A binder at this site faces a chemical problem: much of the surface is loop, rich in glycine and cysteine, with plenty of backbone and few large side chains to grip. The nonpolar and charged groups that are available lie scattered around that backbone. The target is a DUF2769 domain-containing protein, and the binder is a 76-residue minibinder. All structures and binding effects described here come from computation, not experiment.

Target: MEMNKEMEEKKNMVINMCICKNCPSWVECNEQGGFCFPTIGKSKCITEEKGCICGGCPVTEKMGLKHIYFCTKGSEKEQSGM

Starting binder: HLSREDRREVRYYAREFKRGMLGLVKAGISAEIIEAIGGRYIRKFERTLPRRVARRLRRISRRDLREILRLARALQ

The predicted pose of the binder on its target:
Amino acid sequence: MEMNKEMEEKKNMVINMCICKNCPSWVECNEQGGFCFPTIGKSKCITEEKGCICGGCPVTEKMGLKHIYFCTKGSEKEQSGM
Amino acid sequence: HLSREDRREVRYYAREFKRGMLGLVKAGISAEIIEAIGGRYIRKFERTLPRRVARRLRRISRRDLREILRLARALQ
Repeated sequence: MEMNKEMEEKKNMVINMCICKNCPSWVECNEQGGFCFPTIGKSKCITEEKGCICGGCPVTEKMGLKHIYFCTKGSEKEQSGM
Repeated sequence: HLSREDRREVRYYAREFKRGMLGLVKAGISAEIIEAIGGRYIRKFERTLPRRVARRLRRISRRDLREILRLARALQ
């Protein structure tokens, strides 16, 4: 369906622009980043908060996001909803 | 004058900013990319935090970023 393909394209754009692989907290475990994106969410592997660069990420600026540490705490929606 | 809660928030974000930027230096990221990420981060403070808190954070973080960029350039 076109809606699934369109959502997948947005997800891929977020992953391509994401700077999480350069983050001090990044752990290599077959993840592509983009933890701020609603359908990706929290990392399965990152458990320690060793510093966060999401405040300087072009994705989070473009989306107007307020939070950091999406990798350990989940997406913006999850952190806002509690 | 900043309240106790404002000072706590300034300390938290200034620490996380510095940890993040130093982490980029350790990862060998170029000074140009660090500067872009750091500048964007400081604009986020201004976009998302009360003006009194954001102004203090901008001052602290610009100072720290300047020092971190000096370090990054020395290592390249």

The binder uses two helices. From the first, Y12, Y13 and E16 meet the target's I68, R19 reaches the loop from E49 to G51, and L24 touches N22 and I53. From the second, I37, R40, Y41, R43, K44, R47 and T48 cover the target's I19 and parts of the stretch from C52 to K66. Each round makes substitutions in the best design so far, the parent.

Round 1 tests Y41W in the second helix, where the tyrosine rests on the target's I53, G55 and G56 and hydrogen bonds to the C52 backbone. The variant's predicted affinity stays about level with the parent's. Tryptophan covers the same patch and reaches the target's I68, but loses the hydrogen bond. Added surface may offset the lost polar contact. The parent stays.

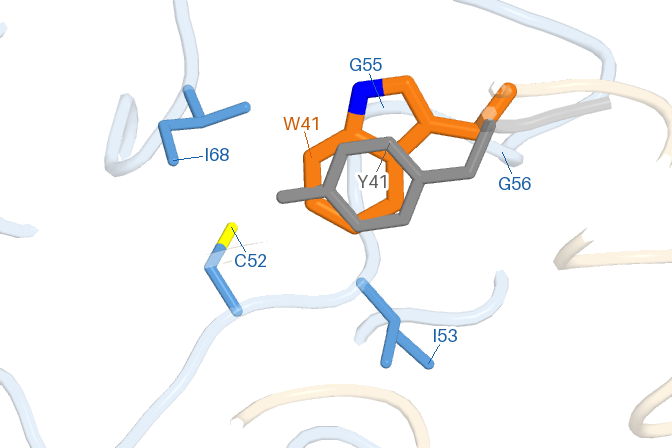
Y41W beside target C52, I53, G55, G56 and I68, with the old side chain gray, the new one orange and target residues blue. Only one of the repeated predictions is pictured each time, with dashes for its possible hydrogen bonds; the text follows the consensus of the predictions, so the two can differ.

Round 2 makes Y13F/G20T in the first helix. Y13 leans on the target's I68, while G20 just grazes P24, G51, C52 and I53. With both in place, the binder is predicted to hold the target far more loosely. No reliable pose emerges. A branched threonine may crowd the loop beside position 20, though the lost tyrosine hydroxyl could also matter.

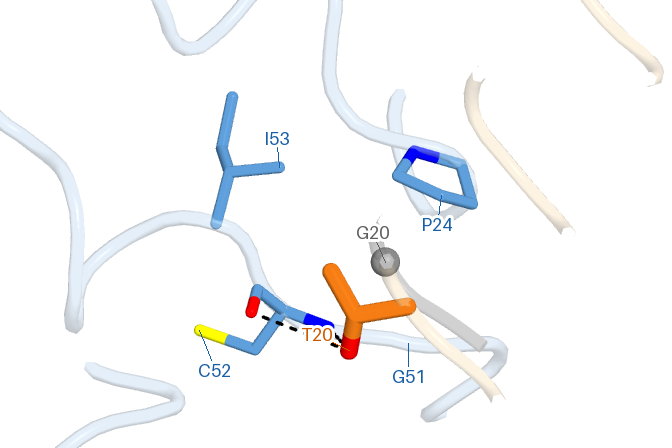
G20T near target P24, G51, C52 and I53.

Round 3 makes A27K/I33V, in the first and second helices respectively. Neither original residue has a steady contact with the target. The pair renders the binder stickier in the model and is carried forward. K27 lies against the target's N22 and hydrogen bonds to the backbone of K21 and C23, while V33 stays out of contact. Lysine's reach is a tempting explanation, but this round cannot divide the credit.

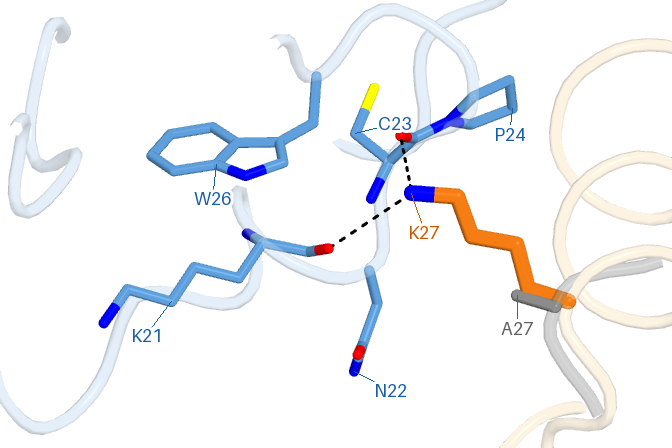
A27K with target K21, N22, C23, P24 and W26.

Round 4 tries E16R, replacing a glutamate that touches and hydrogen bonds to the target's Y69. This pushes predicted binding sharply downward. Arginine forms a salt bridge with the target's E49 and gains a backbone hydrogen bond to C52, but the bond to Y69 goes, as does binder R19's bond to the E49 backbone. A new salt bridge apparently cannot pay for the arrangement it disturbs.

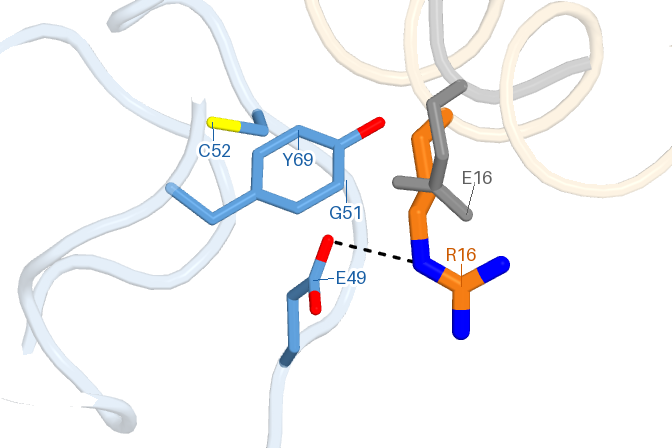
E16R among target E49, G51, C52 and Y69.

Round 5 combines G20S/R43K. G20 sits at the edge of the target's P24, C52 and I53, and R43 forms a salt bridge with E61. The predicted result is a decline from the parent. Serine touches the target's G51 and hydrogen bonds to the C52 backbone, whereas the shorter K43 has no steady partner. Either the lost bridge or crowding at position 20 could be responsible.

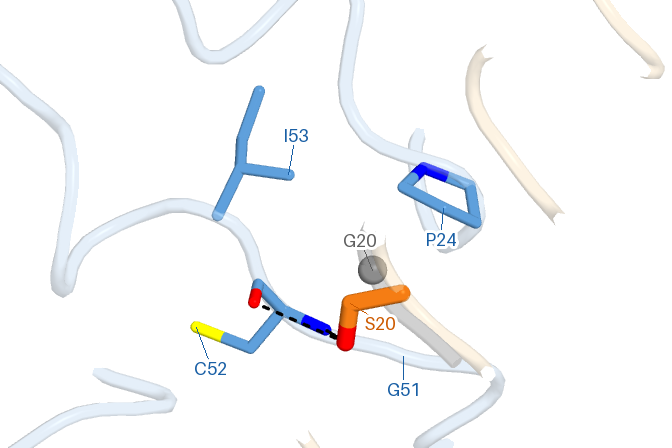
G20S beside target P24, G51, C52 and I53.

Round 6 makes E16R/R47N, changing the partner of the target's Y69 and an arginine that hydrogen bonds to the backbone of G64 and L65. If these are engineered into the binder, the target is expected to find it a much looser partner. R16 again pairs with E49, and N47 loses steady contact, presumably for lack of reach. Since E16R alone is so costly in the model, the effect of R47N remains unknown.

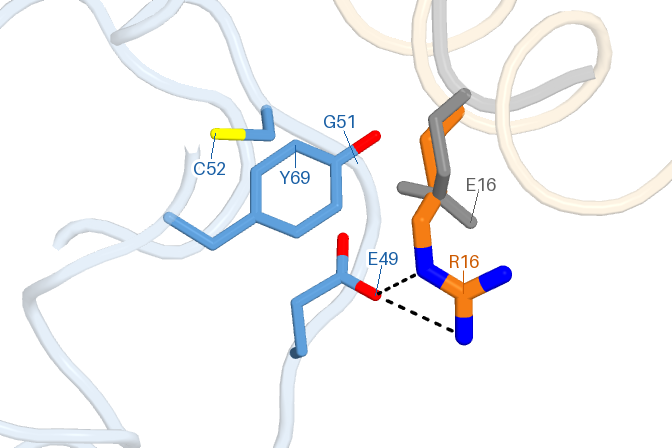
E16R with target E49, G51, C52 and Y69.

Round 7 tests K27V, removing the lysine that meets the target's K21, N22 and C23. Predicted affinity remains about the same, and the parent keeps K27. Valine only brushes N22 and makes neither backbone hydrogen bond. Those bonds therefore seem to be worth little, perhaps because water serves the backbone equally well. The gain in round 3 may owe something to I33V, or simply to replacing alanine.

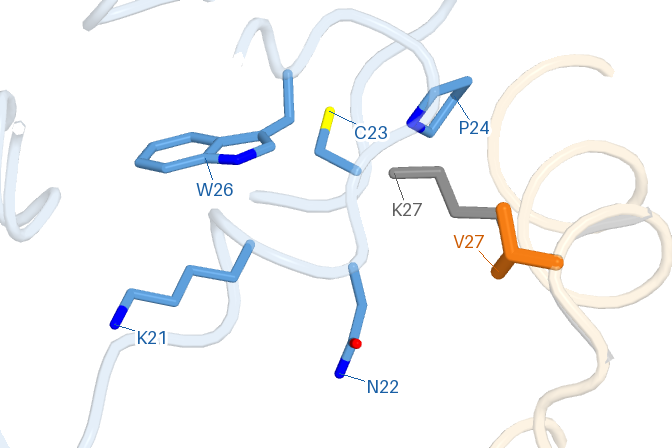
K27V near target K21, N22, C23, P24 and W26.

Round 8 makes R19K/K27P. R19 lies along the target's K50 and G51 and hydrogen bonds to the E49 backbone, while K27 reaches the stretch around N22. Once both are introduced, the modelled binder holds on more loosely. K19 keeps the packing without the hydrogen bond, and P27 has no steady contact. As valine is tolerated at 27, likelier causes are proline straining the helix or the loss of arginine's bond.

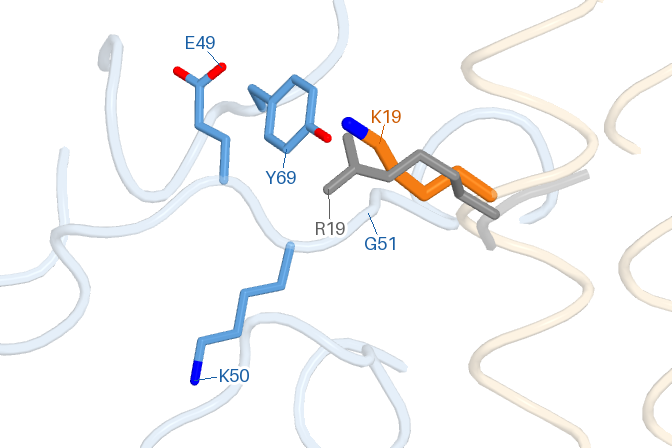
R19K with target E49, K50, G51 and Y69.

Round 9 pairs I29L/R47M. I29, in the binder's connecting loop, touches the target's N22, and R47 bonds to the backbone of G64 and L65. The pair leaves the binder much less sticky in the prediction. L29 still touches N22, but M47 finds no steady contact. Methionine has length but no side-chain donor for backbone carbonyls, making it the stronger suspect, although it is not tested alone.

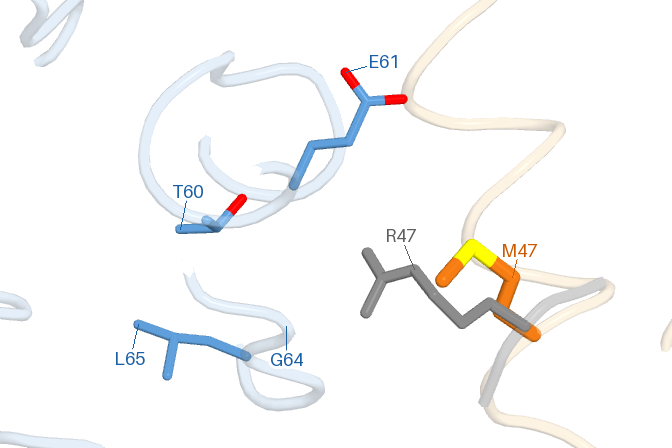
R47M near target T60, E61, G64 and L65.

Round 10 tries R40F. The arginine lies against the target's G56, P58 and E61 and hydrogen bonds to the G56 backbone. This substitution drives computed binding far downward, and the binder can no longer be placed with confidence. A rigid, neutral ring probably suits this spot poorly, since it can neither donate that bond nor complement the charge of E61.

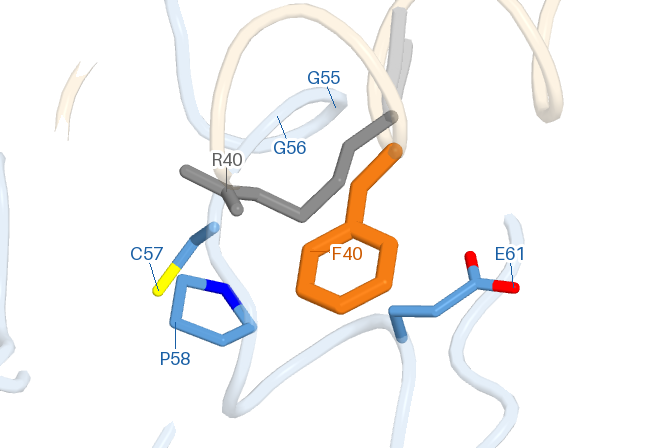
R40F with target G55, G56, C57, P58 and E61.

Round 11 makes E16D/K44R. E16 bonds to the target's Y69, while K44 touches G55, T60 and K66 and bonds to the K66 backbone. The prediction is a steep decline from the parent. D16 keeps the Y69 bond and adds one to the C52 backbone. R44 bonds to T60 and the backbone of C54, L65 and H67, but binder R47 loses its hold on G64 and L65. R44 may displace its neighbor, or the shorter D16 may pull the helix out of position.

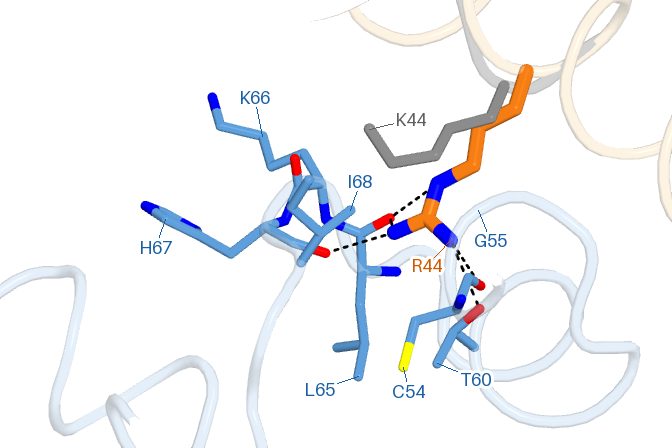
K44R among target C54, G55, T60, L65, K66, H67 and I68.

Round 12 tests Y12F/G20K. Y12 skims the target's I68, Y69 and K73, and G20 lies just off P24, C52 and I53. Built this way, the binder is expected to be a far looser partner. No dependable pose is found. Every variant enlarging position 20 has fared worse, which suggests little room there, though each also carries a second substitution.

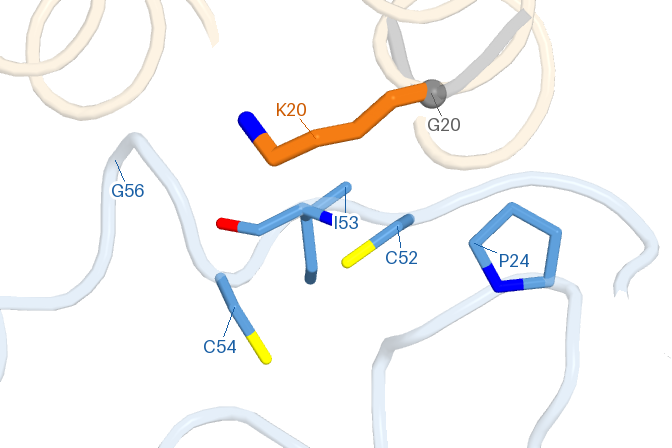
G20K, laid onto the parent's pose, with target P24, C52, I53, C54 and G56.

Round 13 makes Y41E, replacing the ring that covers the target's I53, G55 and G56. The variant's predicted affinity sinks below the parent's. Glutamate keeps only the contact with G55. Glycines let a flat ring lie close to the backbone, and a smaller, charged group probably covers them poorly while being costly to strip of water.

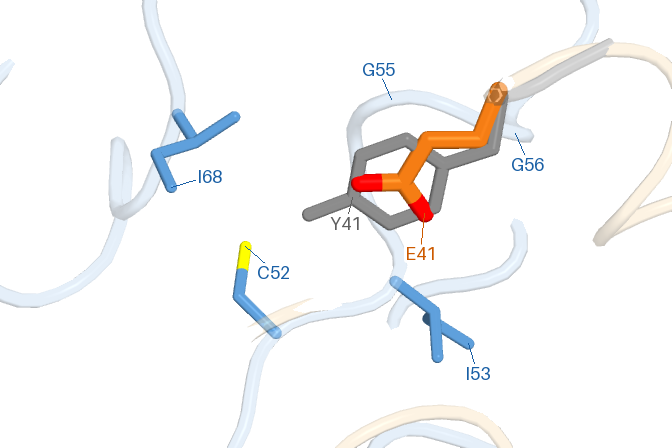
Y41E beside target C52, I53, G55, G56 and I68.

Round 14 tries M21L in the first helix, where methionine has only glancing contact with the target's I53. Once leucine is in place, the binder is predicted to bind more tightly, and this variant becomes the parent. L21 is just as marginal to I53, although binder Y12 and Y13 now settle against I68. Its own contacts do not explain the gain; leucine may steady the packing of the binder's helices.

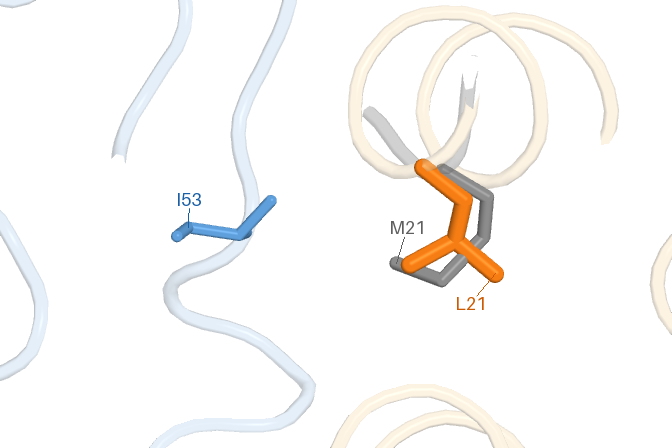
M21L near target I53.

Round 15 returns to Y41W, with tyrosine hydrogen bonded to the target's C52 backbone and lying over I53, G55 and G56. In this parent, the substitution makes the modelled binder far less sticky. Tryptophan covers the patch but lacks the bond and, unlike in round 1, misses I68. Binder K44 also loses K66, and R47 its bond to G64. The larger ring may shift the second helix, and tolerance in one background evidently need not transfer to another.

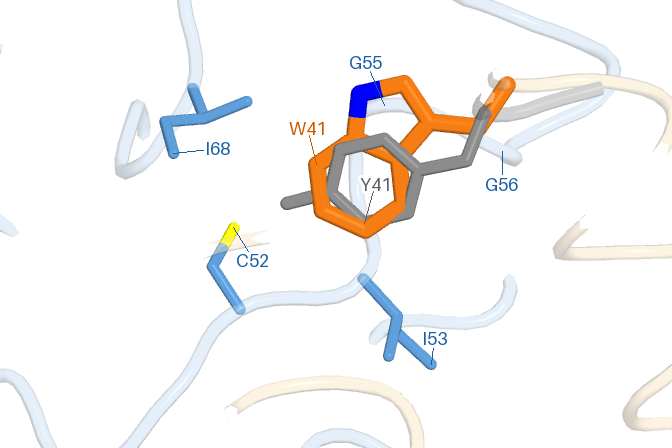
Y41W with target C52, I53, G55, G56 and I68.

Round 16 tests E16H. The glutamate touches the target's I68 and Y69 and hydrogen bonds to the latter. Histidine sends predicted binding steeply downward. Like arginine, it turns to the target's E49, and both the Y69 bond and binder R19's bond to the E49 backbone disappear. The repeated pattern suggests that glutamate helps keep this helix aligned.

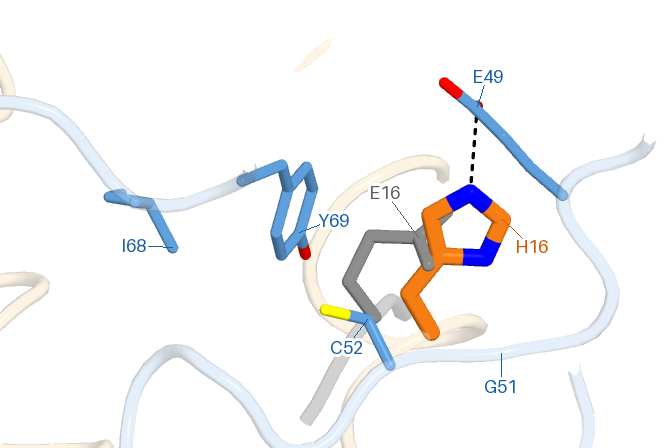
E16H among target E49, G51, C52, I68 and Y69.

Round 17 makes K44F, replacing the lysine that touches the target's G55, T60 and K66 and bonds to the K66 backbone. The prediction is an improvement over the parent, and the substitution is kept. Phenylalanine gives up the hydrogen bond but retains the packing and extends it to H67 and I68, while binder R47 keeps its backbone bonds. This position seems to reward nonpolar coverage more than hydrogen bonding.

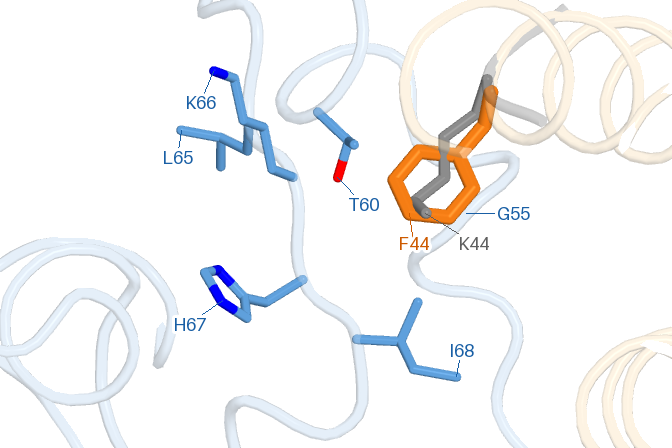
K44F with target G55, T60, L65, K66, H67 and I68.

The best design overall carries M21L/A27K/I33V/K44F. It is predicted to bind far better than the starting binder, with a confidently modelled interface.

Final binder: HLSREDRREVRYYAREFKRGLLGLVKKGISAEVIEAIGGRYIRFFERTLPRRVARRLRRISRRDLREILRLARALQ

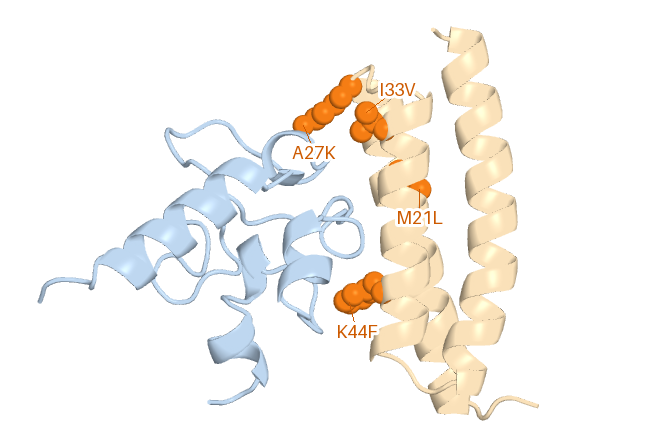
The final complex, with the target pale blue, the binder pale orange and side chains that differ from the start as orange spheres.

For this target, the predictions favor aromatic rings over the central glycines, flanked by long hydrogen bond donors. On the binder, that means tyrosine at 41, covering the target's I53, G55 and G56 and bonding to C52, and phenylalanine at 44, spanning G55 to I68. Arginine at 40 serves the G56 backbone, and glutamate at 16 serves Y69. Arginines at 19, 43 and 47 also look worth keeping, for the E49 backbone, E61 and the G64 and L65 backbone respectively, though that evidence comes from paired substitutions. Leucine is favored at 21, and 27 accepts lysine or valine.

The predictions argue against arginine or histidine at 16, phenylalanine at 40, and glutamate or tryptophan at 41. Less certainly, they discourage anything larger than glycine at 20 and proline at 27. Above all, they favor substitutions that add coverage while leaving neighboring contacts intact, since new hydrogen bonds and salt bridges repeatedly accompany weaker predicted binding when existing ones are lost.